Editing a nanobody against a Eubacterium ventriosum FeS cluster biogenesis domain-containing protein

Target sequence: MNIVEAKKLLDDAVKNERVVIFRLRNSSGKNLDVSFNGKITQVQVSENNITIYTTNEDDLVSFDYDYINGTNGKDYSKINFNTNDICLTVNIKH

Starting nanobody, numbered sequentially along the chain: QVQLQESGGGLVQPGGSLRLSCAASGFTVGDYAVGWFRQAPGKEREFVAASIAFIGRTNYADSVKGRFTISTDNAKNTVYLQMNSLNSGDTAVYYCAAQGSVRTLRRDEEFYAYWGQGTQVTVSS

This is the structural model for those sequences.
Amino acid sequence: MNIVEAKKLLDDAVKNERVVIFRLRNSSGKNLDVSFNGKITQVQVSENNITIYTTNEDDLVSFDYDYINGTNGKDYSKINFNTNDICLTVNIKH
Amino acid sequence: QVQLQESGGGLVQPGGSLRLSCAASGFTVGDYAVGWFRQAPGKEREFVAASIAFIGRTNYADSVKGRFTISTDNAKNTVYLQMNSLNSGDTAVYYCAAQGSVRTLRRDEEFYAYWGQGTQVTVSS
């Protein structure tokens, strides 16, 4: 999964007014593991950055990533935006 | 090496004003989410305000909305908290904090990787 595919899934979730699940955690320890839900309203992509806006504007997430992986499944899609230390996961239920 | 240093705390009368400063080194404040937290004696530390300057967004705790303003001076690499109309409930140690490669306006302390040592604000009636 690349950024073009990831943005297409997220834009589809915006159009369909989906509530997504964000999970942010570090890969090496226990210092960060936070999950929350949000209806996404806008997705912006720039050089190695993704910014996802939500209905509650305080829940926006902007993340500088190194690489993306994930699954585009029948019932849900999972997008991981990764650094060496931190992973942002966006779960989209279809 | 990321460091944050607060200054500007002190004693103020009710209804008075103070401006706190958070001088940063090791990163550019405009590129990070930077926030203020406070802890009164015997209470849990609570969110006050946050800013993500490069997208032009801010968040404030309900108890400070309209009285406090967070701002950023990129030339000085400094974040400010302007505090107006202070009352006794604002007495606390104020901490500056910064997030890492993630940026959100959520109030959860877990998002904040770097912390200053705090500056005391006392509102004396």

All structures and effects here are computed rather than measured, and come from comparing predicted interfaces.

Swap in T104E and the binder is predicted to end up far weaker. T104, in CDR3, hydrogen bonds to the backbone of target L60, and with glutamate there the binder has no reliable placement. Glutamate is longer, cannot donate that bond and brings negative charge toward target D58 and D59, any of which could be the problem.

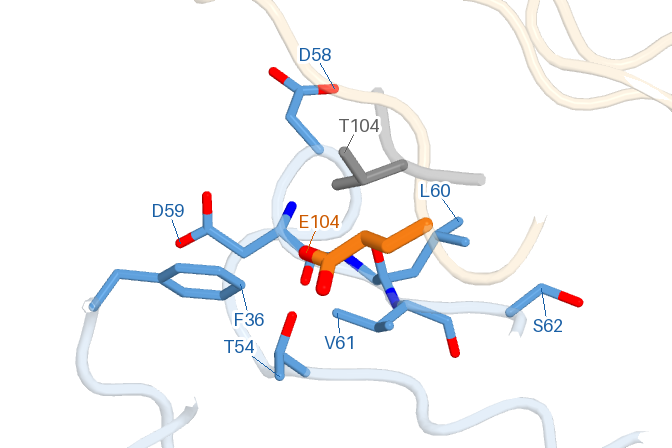
T104E overlaid on the parent pose near target D58, D59 and L60, with the old side chain gray, the new one orange and target residues blue. Here and below, any dashes link polar atoms that lie close in one sampled model; the text goes by what most predictions agree on, which may be fewer bonds.

The next variant combines V102F and R103K in CDR3, and the predicted verdict is stabilizing. V102 touches target L24 and F63, while phenylalanine also reaches F36, V61 and L88. K103 keeps everything arginine had: a backbone hydrogen bond and packing with target S62, and a salt bridge to D64. Elsewhere, binder N59 gains a hydrogen bond to target D58, L105 gains contact with target L60, and F111 with target F36. Fuller hydrophobic packing is a plausible explanation, though this variant cannot separate the edits. Both go into the parent sequence, the best design so far.

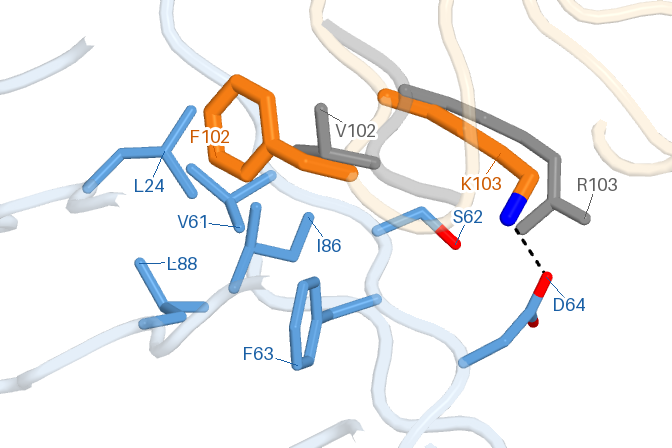
V102F and R103K beside target L24, V61, S62, F63, D64 and L88.

Following I52T and K103Y, predicted affinity falls sharply relative to the parent sequence. I52 in CDR2 only grazes target L60, whereas K103 supplies the salt bridge to target D64, which tyrosine cannot form. The missing charge is a reasonable suspect, but with two edits and no dependable pose, the cause stays open.

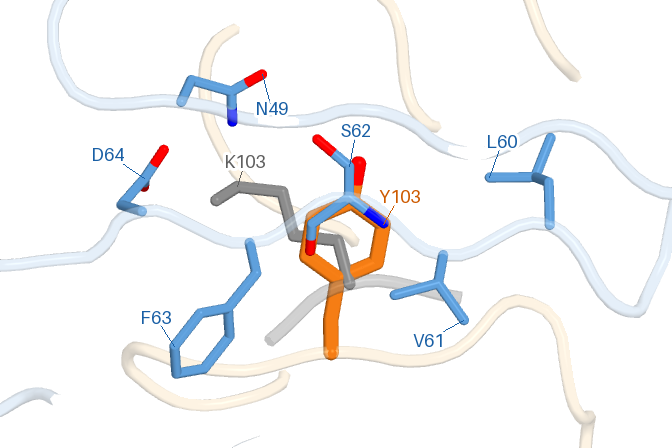
K103Y overlaid on the parent pose near target S62 and D64.

With R107Y, modelled binding is much worse. R107 in CDR3 merely brushes target D58, and tyrosine makes no consistent target contact. The contacts don't explain so large a drop. Arginine might support the loop's shape or complement the acidic surface from a distance.

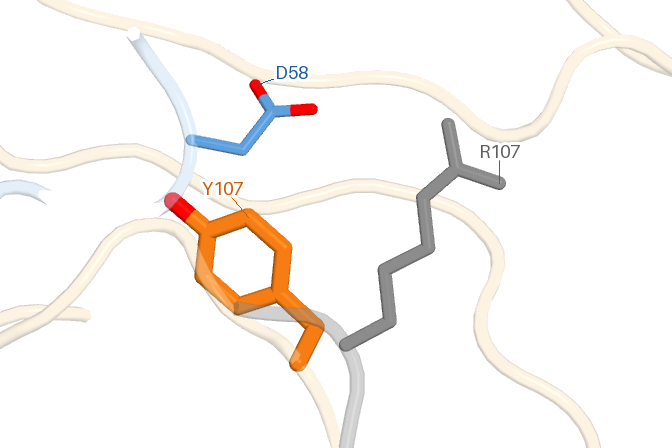
R107Y with target D58.

Put in F102T and the binder is expected to be far weaker. F102 sits against target L24, F36, V61, F63 and L88, and the threonine variant finds no convincing pose. A small, polar side chain would probably leave this greasy patch poorly covered.

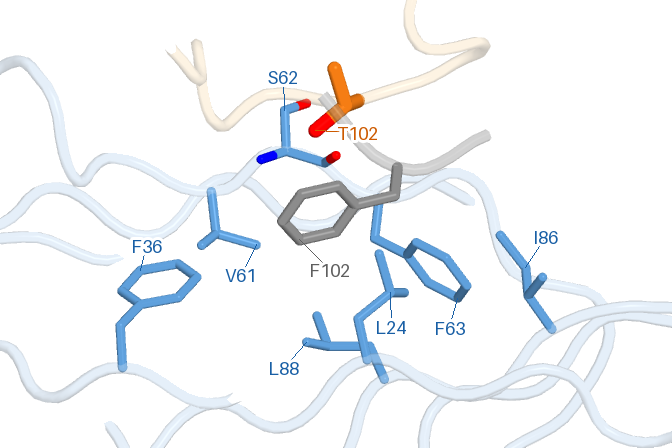
F102T overlaid on the parent pose among target L24, F36, V61, F63 and L88.

For N59D with L105S, the computed verdict is strongly destabilizing. N59 in CDR2 hydrogen bonds to target D58. L105 in CDR3 makes a backbone hydrogen bond to that same residue and rests against both it and target L60. The variant cannot be placed with confidence. Aspartate could repel target D58 and serine would give up most of leucine's packing, so either edit may be responsible.

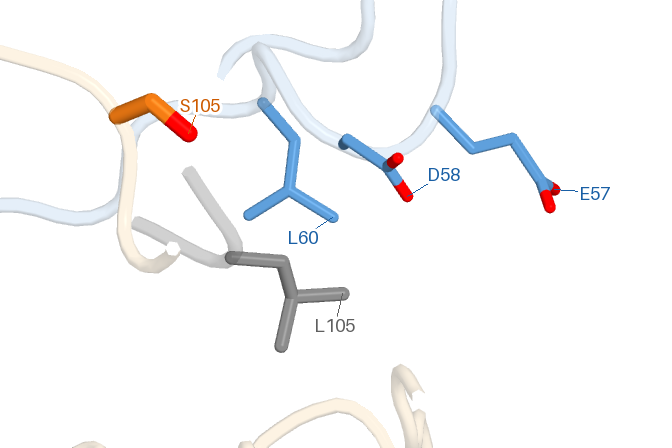
L105S overlaid on the parent pose near target E57, D58 and L60.

Predicted affinity drops steeply after F54W and L105F, again without a trustworthy pose. F54 in CDR2 has only marginal contact with target N49, T51 and S62, while L105 fits against target D58 and L60. Both replacements are larger, so crowding is possible, but it can't be pinned on either.

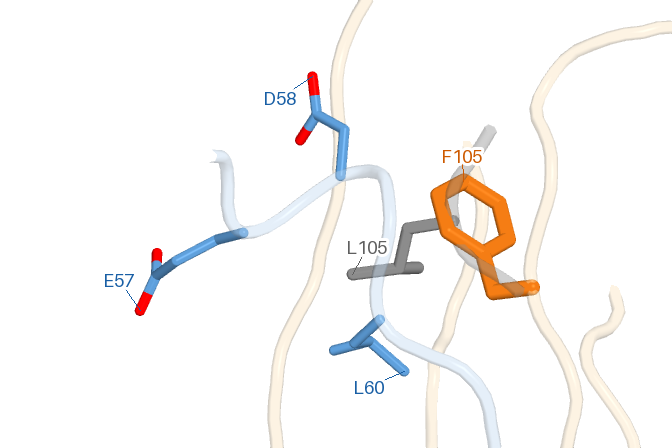
L105F overlaid on the parent pose near target E57, D58 and L60.

The predicted verdict on S101R is improved binding. S101 in CDR3 already touches target D64 and pairs with it backbone to backbone. Arginine keeps that, adds another hydrogen bond to the D64 backbone, reaches target T83 and forms a salt bridge with target D66. A long, positive side chain seems well suited to this acidic stretch, even though binder R57 loses its salt bridge to target E57. R101 joins the parent sequence.

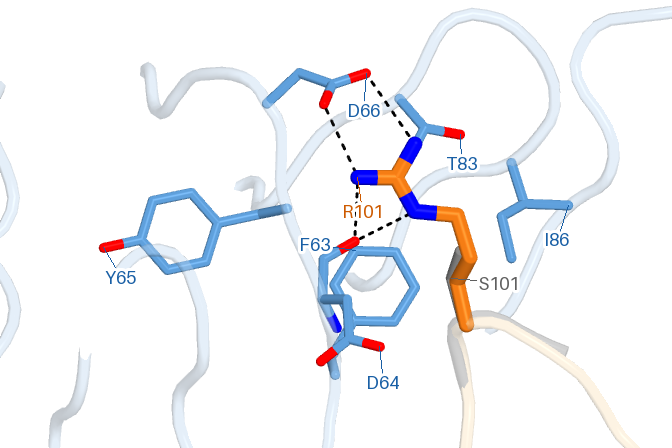
S101R beside target D64, D66 and T83.

Swap in R57K and the binder is predicted to bind about as well as the parent sequence. R57 in CDR2 lies against target Y53 and L60. Lysine keeps L60 and trades Y53 for packing and a salt bridge with target E57, while binder I55 picks up target T51. The gains and losses apparently cancel, so an extra salt bridge is no guarantee of progress. R57 stays.

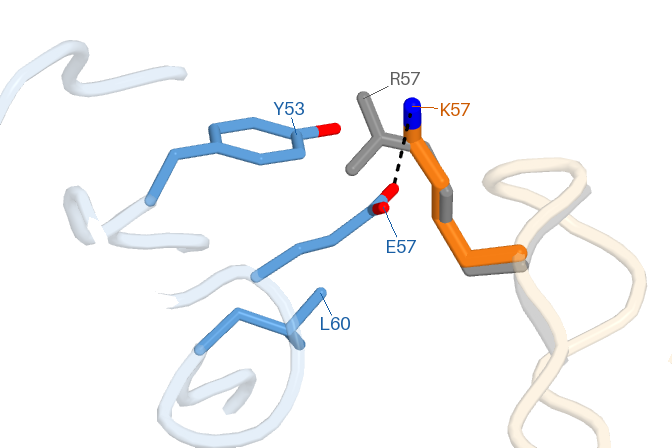
R57K beside target Y53, E57 and L60.

N59H together with K103Q comes out as strongly destabilizing in the prediction. Histidine loses the hydrogen bond from N59 to target D58 and hardly reaches that residue. Glutamine keeps the backbone bond to target S62 but loses lysine's packing there and its salt bridge to target D64. Binder F54 gains contact with target S62, and R57 loses target L60. Interactions with two aspartates disappear together, so their shares of the loss are unknown.

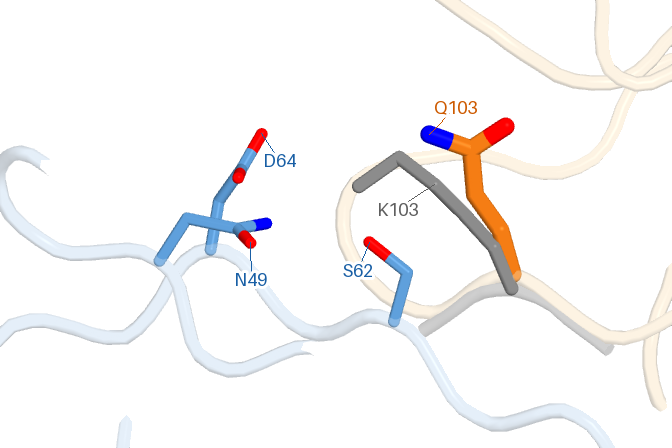
K103Q beside target N49, S62 and D64.

With K103F, expected affinity decreases greatly. Phenylalanine holds the backbone bond to target S62 and touches S62 and L60, but the salt bridge to target D64 is gone. Binder F102 gains target L32 and I86, and T104 gains target V61, while I55 and R57 in CDR2 lose their packing on the target. This single edit suggests that extra hydrophobic contact cannot replace the positive charge at 103, though the ring may also displace CDR2.

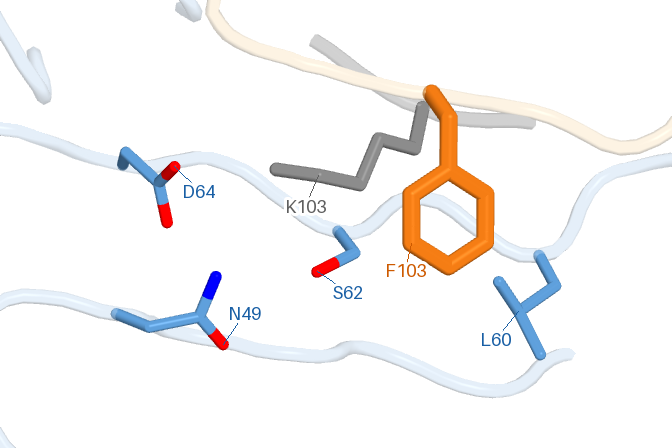
K103F beside target L60, S62 and D64.

For F102L, modelled binding worsens. Leucine still touches target L24, V61 and F63 but misses F36 and L88, and a restored salt bridge from binder R57 to target E57 doesn't compensate. The loss is milder than with threonine, which fits a patch that needs both hydrophobicity and the reach of a ring.

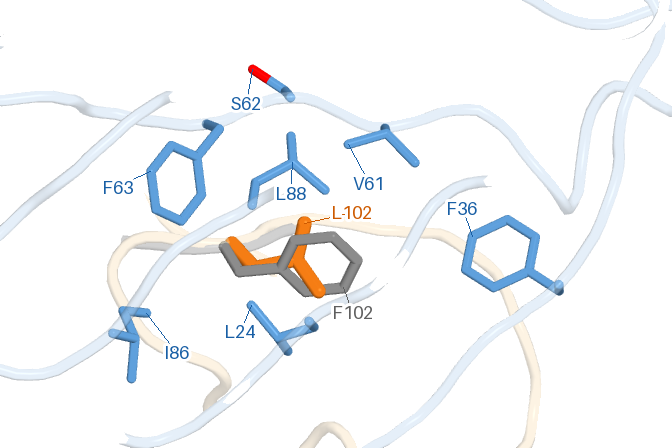
F102L among target L24, F36, V61, F63 and L88.

Introduce T104F and the prediction is a much weaker binder with no settled pose. In the current parent sequence, T104 hydrogen bonds to the backbone of both target D58 and L60. Phenylalanine, like glutamate, is larger and has no hydroxyl, so the position probably needs a compact hydrogen bond donor.

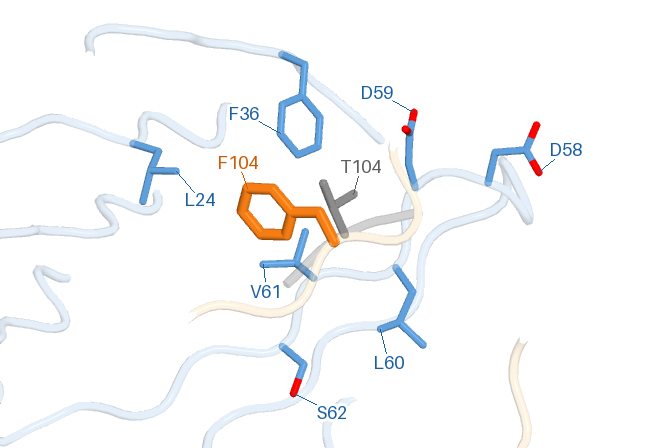
T104F near target D58, D59, L60 and V61.

The computed verdict for F54N with L105N is heavily destabilizing. Position 54 goes from grazing target N49 and S62 to no lasting contact. N105 still touches target D58 and gains a hydrogen bond to the L60 backbone, but loses leucine's backbone bond to D58 and its packing against L60. Binder N59 and T104 also lose their hydrogen bonds to target D58. The network around that aspartate seems to unravel, though either edit could contribute.

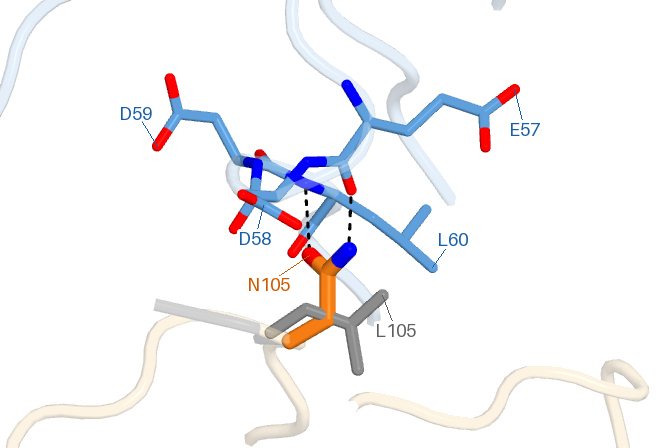
L105N beside target D58, D59 and L60.

Following R101S and E110D, predicted affinity decreases. Serine keeps only the backbone pairing with target D64, giving up the rest, including T83 and the D66 salt bridge. In the same loop, the shorter D110 loses glutamate's contact with target V34 and just skims L32. Since S101R helped alone, undoing it likely explains at least part of the drop, and the effect of E110D is unresolved.

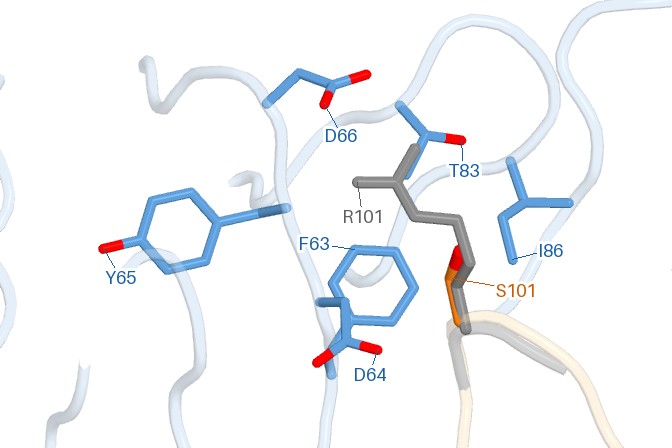
R101S beside target D64, D66 and T83.

With I55T, modelled binding holds roughly steady. I55 in CDR2 leans on target L60, while threonine only brushes T51, Y53 and L60. That packing appears to contribute little, but with no gain from the edit, I55 stays.

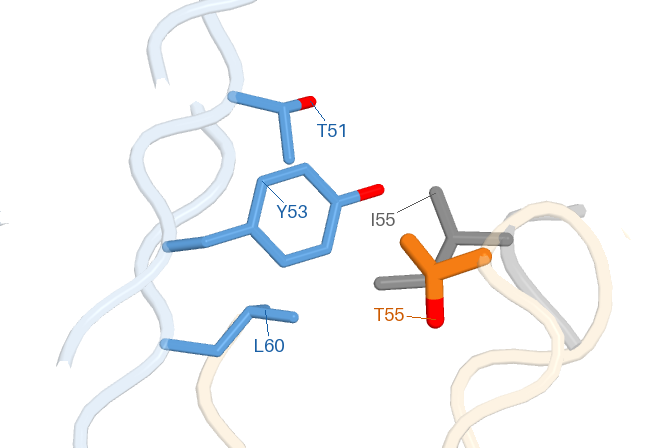
I55T beside target T51, Y53 and L60.

Swap in F54V and predicted binding again about matches the parent sequence, which is kept. Phenylalanine's faint contacts with target N49 and S62 vanish at no evident cost. This hints that the L105 edits drove the losses in the earlier pairs with F54W and F54N, although valine's tolerance needn't extend to tryptophan or asparagine.

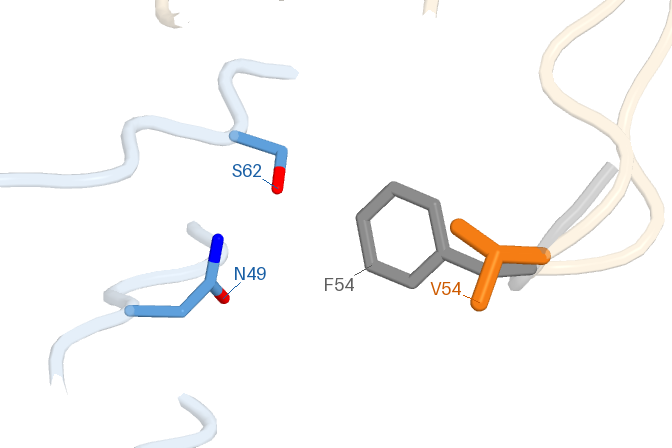
F54V with target N49 and S62.

The best design overall carries S101R, V102F and R103K. It is predicted to bind better than the starting nanobody, with a confidently modelled interface.

Final sequence: QVQLQESGGGLVQPGGSLRLSCAASGFTVGDYAVGWFRQAPGKEREFVAASIAFIGRTNYADSVKGRFTISTDNAKNTVYLQMNSLNSGDTAVYYCAAQGRFKTLRRDEEFYAYWGQGTQVTVSS

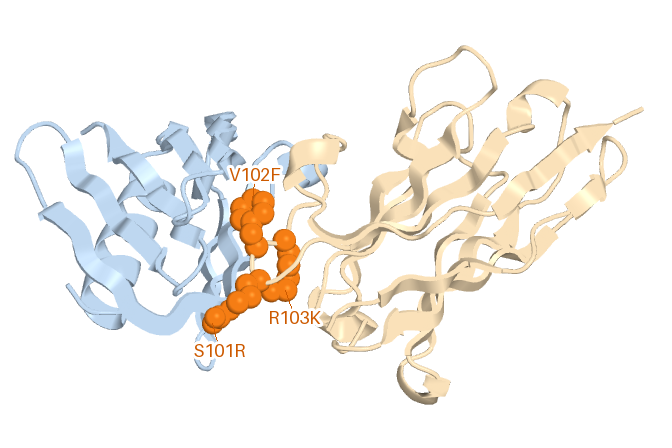
The final complex, with the target pale blue, the binder pale orange and the side chains that differ from the start shown as orange spheres.

For this target, the predictions favor a CDR3 that lies along target residues 58 to 64, held by backbone hydrogen bonds from binder positions 101, 103, 105 and 106. They favor a large hydrophobic ring at 102 covering target L24, F36, V61, F63 and L88, with binder F111 covering L24, V34 and F36. Around that core they favor positive side chains facing aspartates: arginine at 101 for target D66, and lysine or arginine at 103 for target D64. Binder R106 pairs with target D59 in the same way, though it is never varied. Threonine at 104 and arginine at 107 are worth keeping, as are leucine at 105 and asparagine at 59, where the evidence comes only from paired edits.

The predictions argue against shrinking 102, removing the charge at 103, putting bulk or acid at 104, and disturbing the hydrogen bonds around target D58. CDR2 positions 54, 55 and 57 each tolerate a substitution, but none of those improves predicted binding.